Researcher: The target is a rubrerythrin diiron-binding domain-containing protein from Eubacteriales: MCESQEKYQYVDEAPYPPVQVCGRNQDYAIAILGNIGACNSEMSAIALYFYNSIILGESYEEVGRIFHKISMVEMHHLNIFGRLSEMLGAEPRLWSVNRGRFTYWTPKCNNYPRKIDSLLKNAYKGELDAIDKYTKQLSWIEDEHIRANLERIILDEKCHLKIFESLYEKYCE

The starting design is a 65-residue minibinder: MSEFFDEDFEAFFEEFKEALKALPDDPDSPELADELLALVYRFYDRLTAYLGSSTEGFNKWINEN

Computed backbone of the complex, before any changes:
């Protein structure tokens, strides 16, 4: 590790809890499936951050690498939600339930800005929207295992907020 | 990419990029969604296997590199 470089925290230090559920539950399955394949979802974050890593990779190499690493964290979250959804009784495909119908995820869920200030603002808003969504799920989901996983994932999203704030200050102010 | 990935992972990454190019190009197709998810899981599974097979190995690596 280079001691002279700024070090970012991409994931919280707390261990991830076991991926478990108390039992099958259709309402929980629908909610958690939406974390995989709705427009506000881990898949949208993965796609956006991978795109950002490419767009910024030559002009802002540090920021591009950071987005690439954050996209990998979001893949870990996708895996957790996929396993939870399957245990809850849903098929963990890239879809969500809207008014009783499955809707497949589409890349049209994202905006794809090209300038660093817009990319960072867009990513920051996405992290806030994810935290808000998971916090709302915590308001009514009672399964202790699902709750522990949501709380732990929120900690990672807060790490990402701090990263994006620091990058915005460094490159855009 | 980082030099901490070996030749076998780099070869896999090139395969992954070629598979992305082969995805259906209709953004609304169910086939695109299904194939993309499968590719993401292939990448994730390969990465975690490379880093020592546990999410703890991944998490330690991600913060240290």
């Amino acid at each position: 590790m280079c001691e002279s470089q700024e070090k970012y925290q991409y994931v919280d230090e707390a261990p991830y809890p076991p991926v478990q559920v108390c039992g099958r539950n259709q309402d929980y399955a629908i909610a958690i499936l939406g974390n995989i394949g709705a427009c506000n979802s881990e898949m949208s974050a993965i796609a956006l951050y991978f795109y950002n890593s490419i767009i910024l990779g030559e002009s802002y190499e540090e920021v591009g690498r950071i987005f690439h690493k954050i996209s990998m964290v979001e893949m870990h979250h996708l895996n957790i939600f996929g396993r939870l959804s399957e245990m809850l009784g849903a098929e963990p495909r890239l879809w969500s339930v809207n008014r009783g119908r499955f809707t497949y995820w589409t890349p049209k869920c994202n905006n794809y800005p090209r300038k660093i200030d817009s990319l960072l603002k867009n990513a920051y808003k996405g992290e806030l929207d994810a935290i808000d969504k998971y916090t709302k799920q915590l308001s009514w989901i009672e399964d202790e295992h699902i709750r522990a996983n949501l709380e732990r994932i929120i900690l990672d999203e807060k790490c990402h907020l701090k990263i994006f704030e620091s990058l915005y200050e460094k490159y855009c102010e | 990419m980082s030099e901490f990935f070996d030749e076998d992972f780099e070869a896999f990454f090139e395969e992954f990029k070629e598979a992305l190019k082969a995805l259906p190009d209709d953004p609304d197709s169910p086939e695109l969604a299904d194939e993309l998810l499968a590719l993401v899981y292939r990448f994730y599974d390969r990465l975690t296997a490379y880093l020592g097979s546990s999410t703890e190995g991944f998490n330690k690596w991600i913060n240290e590199n």

Where do they meet?

Modeller: Every structure and change in binding here is computed, not measured. On the binder's second helix, L36, L37 and V40 cover a largely hydrophobic surface including target M43, M75, L94 and W105, while binder D34 pairs with target R93. The third helix lies against target V11, M72 and V73, and a binder loop reaches target P107 and K108.

Researcher: Is the L47M/N65S variant a stronger binder than the starting design?

Modeller: No, it is predicted to be equivalent, so neither substitution stays. Methionine in the second helix rests on target M72 just as leucine does. Serine at the binder's end keeps the backbone hydrogen bond to target K69 and adds a side-chain bond. Elsewhere, binder F9 and F12 gain contacts while P27 and D28 lose some.

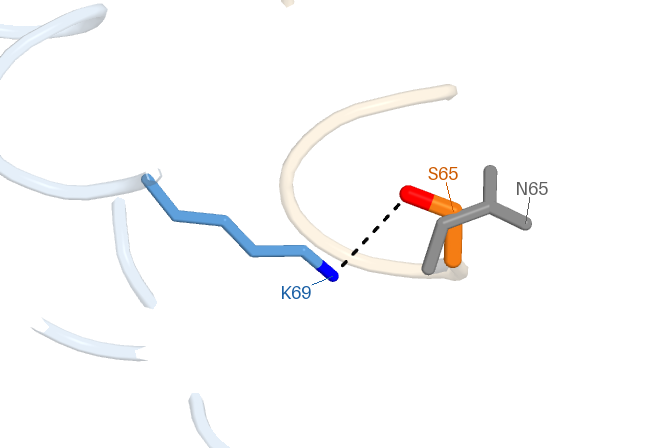
N65S beside target K69, with the old side chain gray, the new one orange and target residues blue. Dashes in these pictures mark polar contacts in a single prediction; the discussion ignores those that don't recur across predictions.

Researcher: Would Y44H make a stronger or a weaker candidate?

Modeller: Neither; it seems equivalent in the model and is set aside. Like tyrosine, this second-helix histidine lies against target M75, H76 and N79 and hydrogen-bonds to that H76. Either polar ring apparently serves.

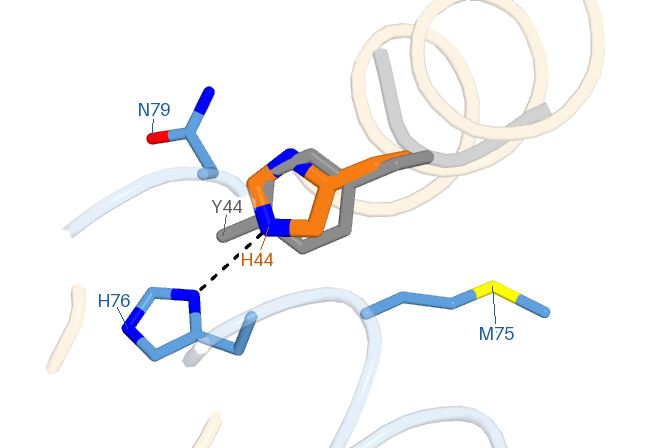
Y44H with target M75, H76 and N79.

Researcher: If L36Q/F58L were made, would binding suffer?

Modeller: Yes, predicted binding suffers greatly, and the pair is dropped. Originally, second-helix L36 touches target M43 and W105, and third-helix F58 touches target M72 and V73. The variant cannot be placed reliably, so its contacts are unknown. Adding polarity to one hydrophobic patch or removing a ring from the other could be responsible.

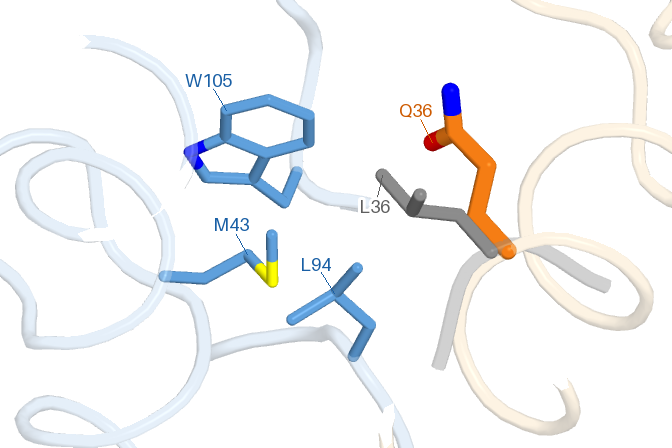
L36Q laid onto the earlier design's pose, with target M43, L94 and W105.

Researcher: Characterise the effect of P24F/Y44H on binding.

Modeller: Favourable: predicted binding improves greatly, making this the best design so far. First-helix P24 has no stable contact, whereas phenylalanine reaches target P107. Binder F12, F16 and L20 also engage target M75, I46 and A47, although the P27 and D28 loop loses contacts. Binder H44 keeps the bond to target H76. Since Y44H alone is neutral, P24F seems decisive, perhaps because replacing proline steadies the helix while supplying a broad hydrophobic face.

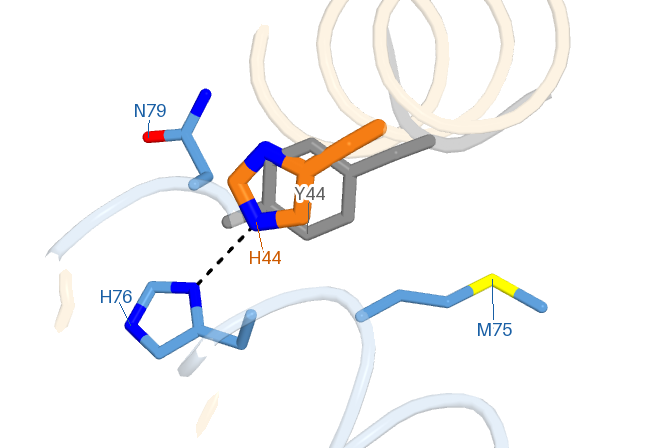
Y44H among target M75, H76 and N79.

Researcher: Is the N59V variant a weaker or stronger partner for the target?

Modeller: Stronger, the prediction says, and it is carried forward. Third-helix N59 touches target V11 and hydrogen-bonds to the backbone of target A14. Valine gives up that bond but sits against both target V11 and Y16, suggesting that a compact nonpolar fit is worth more here.

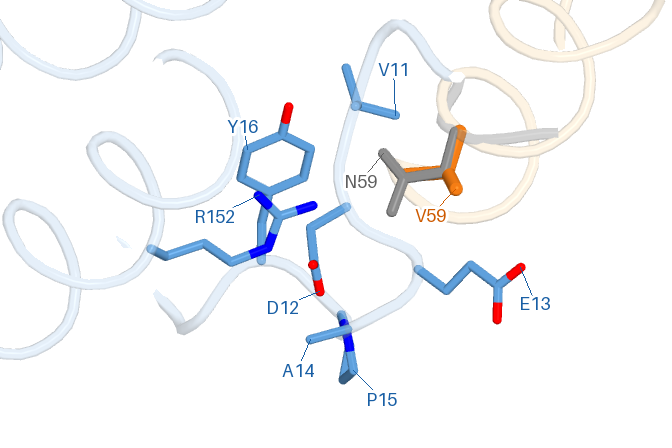
N59V with target V11 through Y16 and R152.

Researcher: Does L37Q give a stronger binder than the best design so far?

Modeller: No, a far weaker one in the model, so leucine stays. Second-helix L37 nestles against target L78, R93 and L94. Glutamine hydrogen-bonds to the backbone of target P92, R93 and L94 but leaves target L78. Binder L36 also loses target W105, and binder V40 loses target M43. In this design, the new bonds may not repay the disturbed packing nearby.

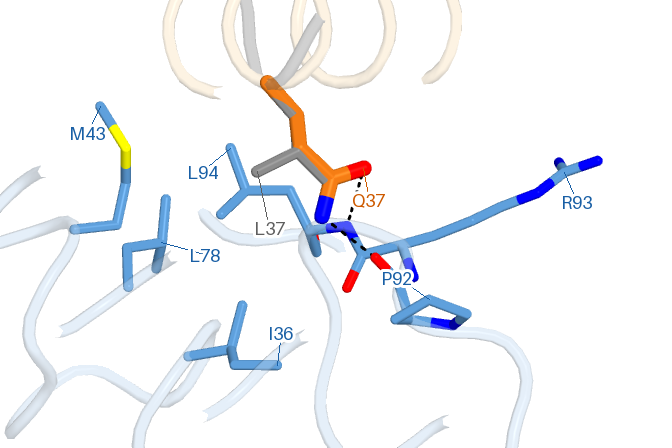
L37Q with target M43, L78, P92, R93 and L94.

Researcher: Would D34Y/E64Y be a stronger or a weaker candidate?

Modeller: Weaker, it seems from the prediction, and it is not kept. Second-helix D34 loses its salt bridge to target R93, and tyrosine finds no lasting partner there. In the third helix, Y64 hydrogen-bonds to target E13, replacing a backbone bond to target K69. The lost charge pair is a plausible cause, but the substitutions are not separated.

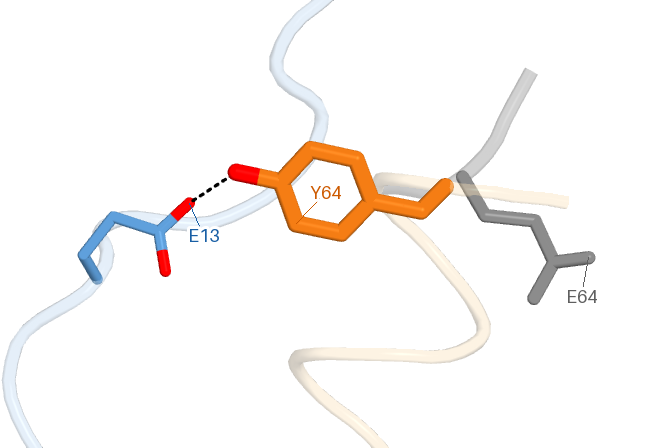
E64Y beside target E13.

Researcher: If F13H/A33F were made, would binding suffer?

Modeller: Yes, severely by the model's estimate, so both are discarded. First-helix F13 lies against target F50 and H68, and second-helix A33 against target L94 and Y104. No dependable arrangement emerges for the variant. A bulky ring may not fit where alanine sits, though the histidine could also contribute.

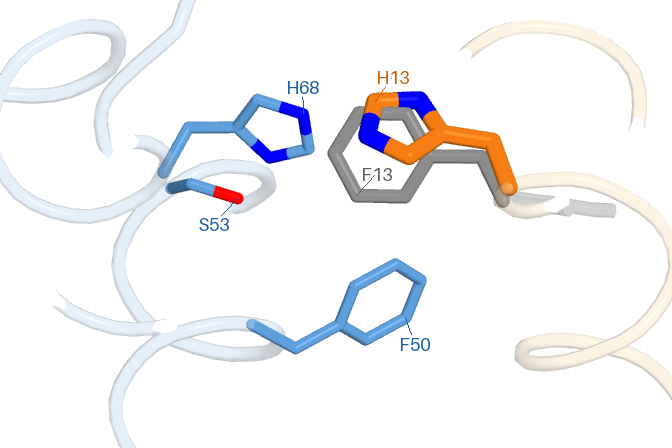
F13H with target F50, S53 and H68.

Researcher: How would you characterise the effect of I62Y?

Modeller: Unfavourable: computed binding suffers, and isoleucine remains. Third-helix I62 fits among target Y10, V11, K69, M72 and V73. Tyrosine reaches target H76 and bonds to the backbone of target M72, but abandons target Y10 and K69. Binder F58 also loses target V73. The longer ring probably suits this hollow less well than a branched side chain.

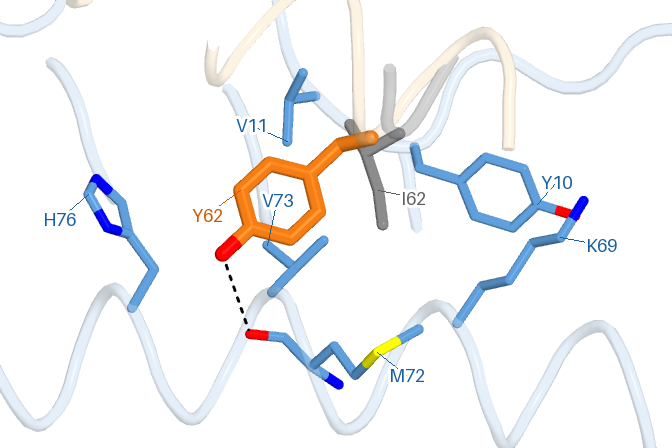
I62Y with target Y10, V11, K69, M72, V73 and H76.

Researcher: Is K17G/T55E a weaker or stronger partner?

Modeller: Apparently neither, as modelled, so the pair is left out. Glycine in the first helix gives up most of lysine's contact with target F50. Third-helix E55 retains threonine's contact with target Y16, adding a hydrogen bond to target H76 and a salt bridge to target R83. Such polar gains can be offset by the cost of shedding water.

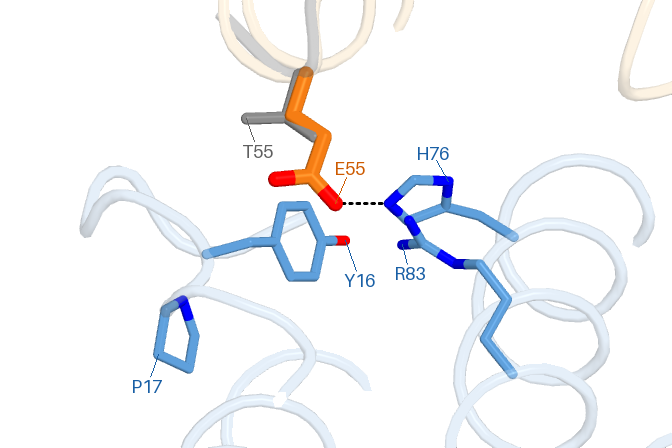
T55E with target Y16, P17, H76 and R83.

Researcher: Is K17G/T48I a stronger binder than the best design so far?

Modeller: Yes, it is predicted to be stronger, and both substitutions are adopted. Binder G17 again only grazes target F50, while binder L20 gains contact with that ring. Second-helix T48 has no persistent partner, and isoleucine just brushes target H76. The previous step shares K17G and the L20 contact, which hints at a role for T48I, but neither substitution is isolated and these light contacts explain little.

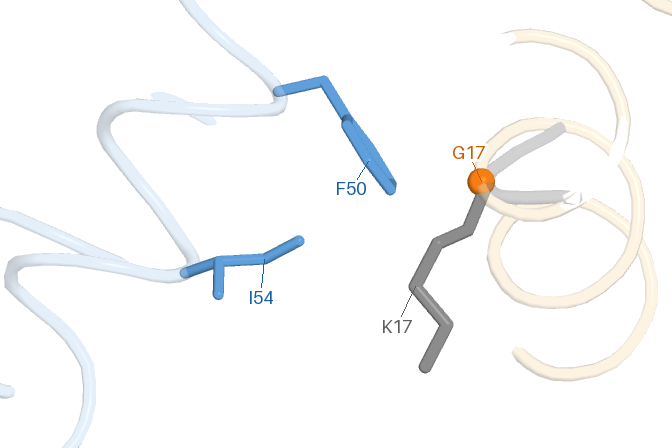
K17G with target F50 and I54.

Researcher: Would L37Q/F58M make a stronger or a weaker candidate?

Modeller: Weaker, the model suggests, so it is passed over. Glutamine again trades target L78 for backbone bonds, here to target P92 and L94. Binder F58 spans target V73 and H76, while methionine holds only the latter. Binder V59 and I62 lose contacts too, so the third helix may be less well seated.

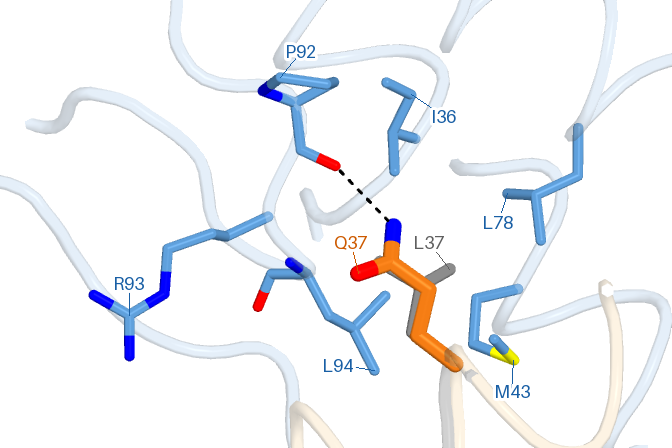
L37Q near target L78, P92, R93 and L94.

Researcher: Would binding suffer with F13S/V59Y?

Modeller: Yes, it is expected to, and neither is retained. Serine loses phenylalanine's contact with target H68 and scarcely reaches target F50. Tyrosine keeps valine's partners, target V11 and Y16, and adds target P15, but binder I62 loses target V73 and its bond to target K69. The extra bulk may displace that neighbour, though either substitution could carry the cost.

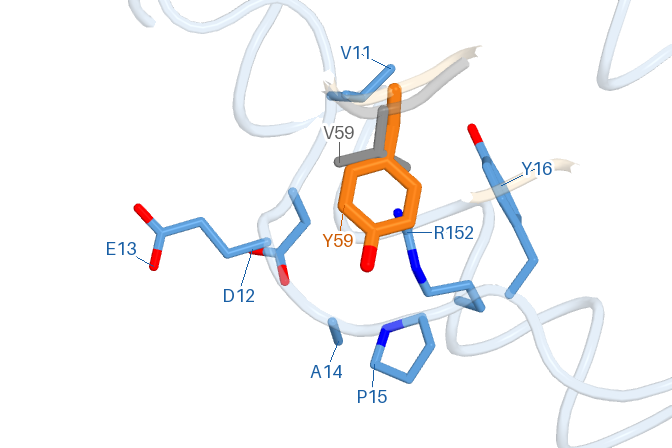
V59Y with target V11 through Y16 and R152.

Researcher: Characterise the effect of S2K/T55D.

Modeller: Neutral: predicted binding is unaltered, and the design stays as it is. Binder position 2, in the opening loop, has no regular contact as serine or lysine. Aspartate keeps threonine's contact with target Y16 and hydrogen-bonds to target H76, another added polar bond without evident benefit.

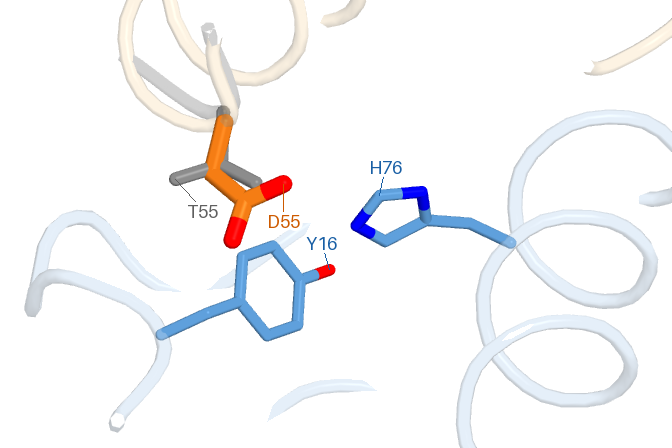
T55D with target Y16 and H76.

Researcher: Is F13E/L37Q a weaker or stronger partner?

Modeller: Apparently neither, by prediction, so it is not taken up. Glutamate keeps phenylalanine's contact with target F50 but loses target H68. Glutamine again exchanges target L78 for backbone bonds, and binder L36 loses target M43. The large earlier penalty for L37Q is absent. The design now carries K17G/T48I, but the contacts do not establish why the result differs.

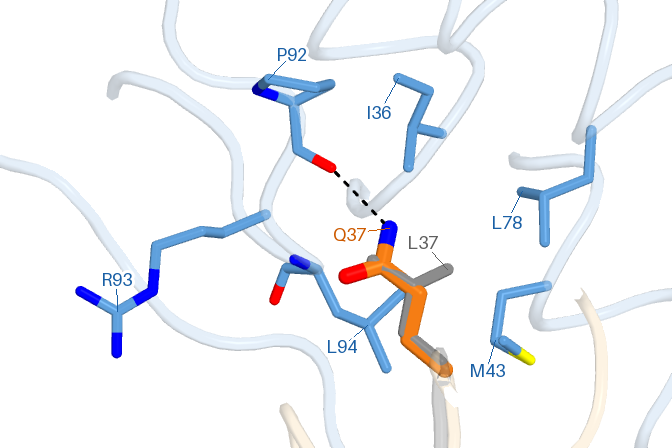
L37Q alongside target M43, L78, P92, R93 and L94.

Researcher: Is F58M alone stronger than the best design so far?

Modeller: No, its modelled binding is weaker, so phenylalanine stays. Methionine keeps target H76 but loses target V73, while binder T55 parts from target Y16 and binder I62 loses its bond to target K69. The rigid ring probably helps seat the third helix. This substitution could account for the L37Q/F58M result by itself.

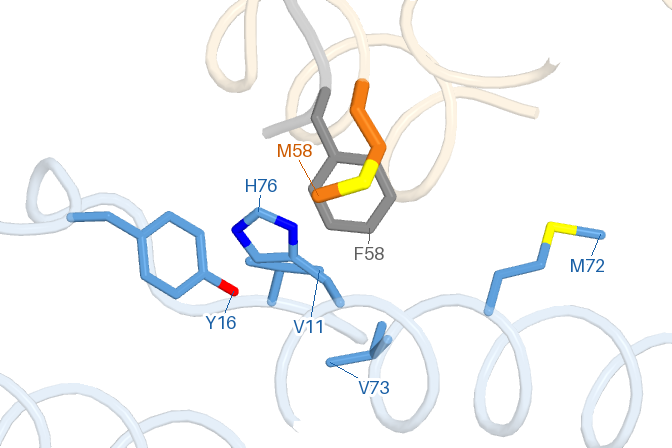
F58M with target V11, Y16, M72, V73 and H76.

Researcher: Would F13E alone be a stronger or a weaker candidate?

Modeller: Neither; it is computed to be about equivalent and is not carried forward. Glutamate still leans on target F50, presumably through its methylene groups, but leaves target H68, and binder L20 loses target F50. An aromatic ring thus seems dispensable here, which casts suspicion on A33F and V59Y in the earlier pairs without proving either responsible.

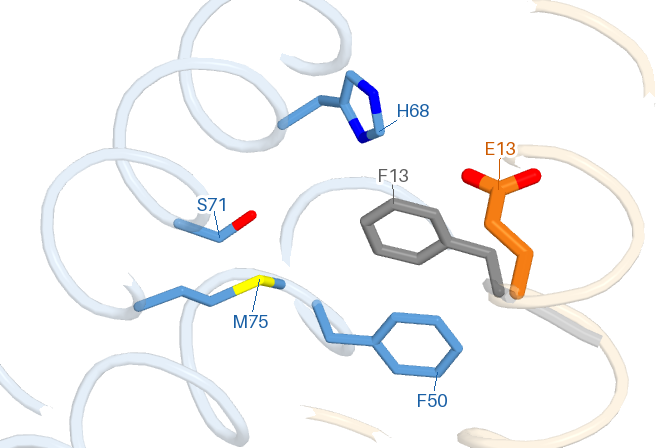
F13E with target F50, H68, S71 and M75.

Researcher: If F5V/L37Q were made, would binding suffer?

Modeller: No, it is predicted to hold steady, leaving the best design so far unchanged. Neither residue at first-helix position 5 engages the target consistently. Glutamine retains leucine's contacts with target R93 and L94, loses target L78 and bonds to the nearby backbone. Binder L36 loses target M43, but binder V40 keeps it, unlike in the first L37Q step, which may soften the effect.

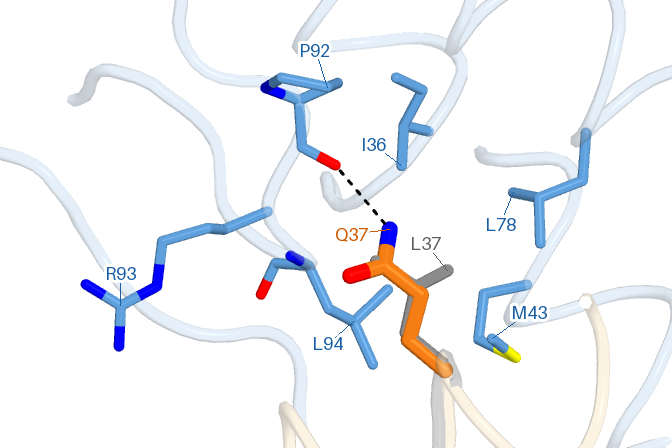
L37Q with target I36, M43, L78 and P92 through L94.

Researcher: What is the effect of F24V/Y41K on binding?

Modeller: Neutral: modelled binding is essentially unaltered, and the pair is not adopted. Binder F24 covers target P107, K108 and Y112, whereas valine touches only the proline. Second-helix Y41 meets target L78 and N79, whereas lysine has no settled contact. The lost contacts seem expendable, and a smaller nonpolar residue against target P107 may suffice.

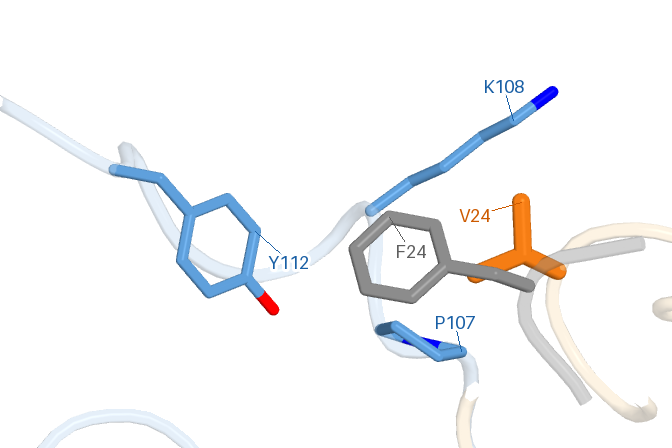
F24V with target P107, K108 and Y112.

Researcher: Which design comes out best overall?

Modeller: The one carrying K17G/P24F/Y44H/T48I/N59V, which has a confidently modelled interface and is predicted to bind far better than the start: MSEFFDEDFEAFFEEFGEALKALFDDPDSPELADELLALVYRFHDRLIAYLGSSTEGFVKWINEN

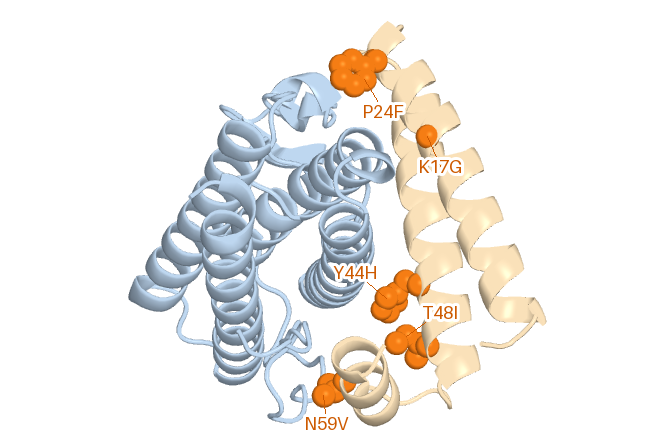
The whole final complex, target pale blue and binder pale orange, with side chains that differ from the start as orange spheres.

Researcher: What does this target want from a binder?

Modeller: The predictions favour broad hydrophobic contact from all three helices. On the first, binder F16 and L20 cover target A47 and F50, and the largest gain accompanies replacing proline 24 with a nonpolar residue against target P107. On the second, they favour keeping small A33 and aliphatic L36, L37 and V40 over the patch around target M43 and L94, with histidine or tyrosine at binder position 44 bonding to target H76. On the third, they favour aromatic F58 and compact, branched V59 and I62 around target V11, Y16 and V73. Binder G17 and I48 help as a pair, for unclear reasons.

Binder position 13 tolerates glutamate, and positions 2, 5, 41 and 55 accept changes within the pairs tried. The predictions argue against F58M and I62Y, and, less certainly because the evidence comes from pairs, against bulk at binder positions 33 and 59, polarity at 36 and losing the acid at 34. L37Q ranges from harmless to very costly depending on its context, so leucine is the safer choice. Overall, they favour preserving close nonpolar fit over trading it for extra hydrogen bonds.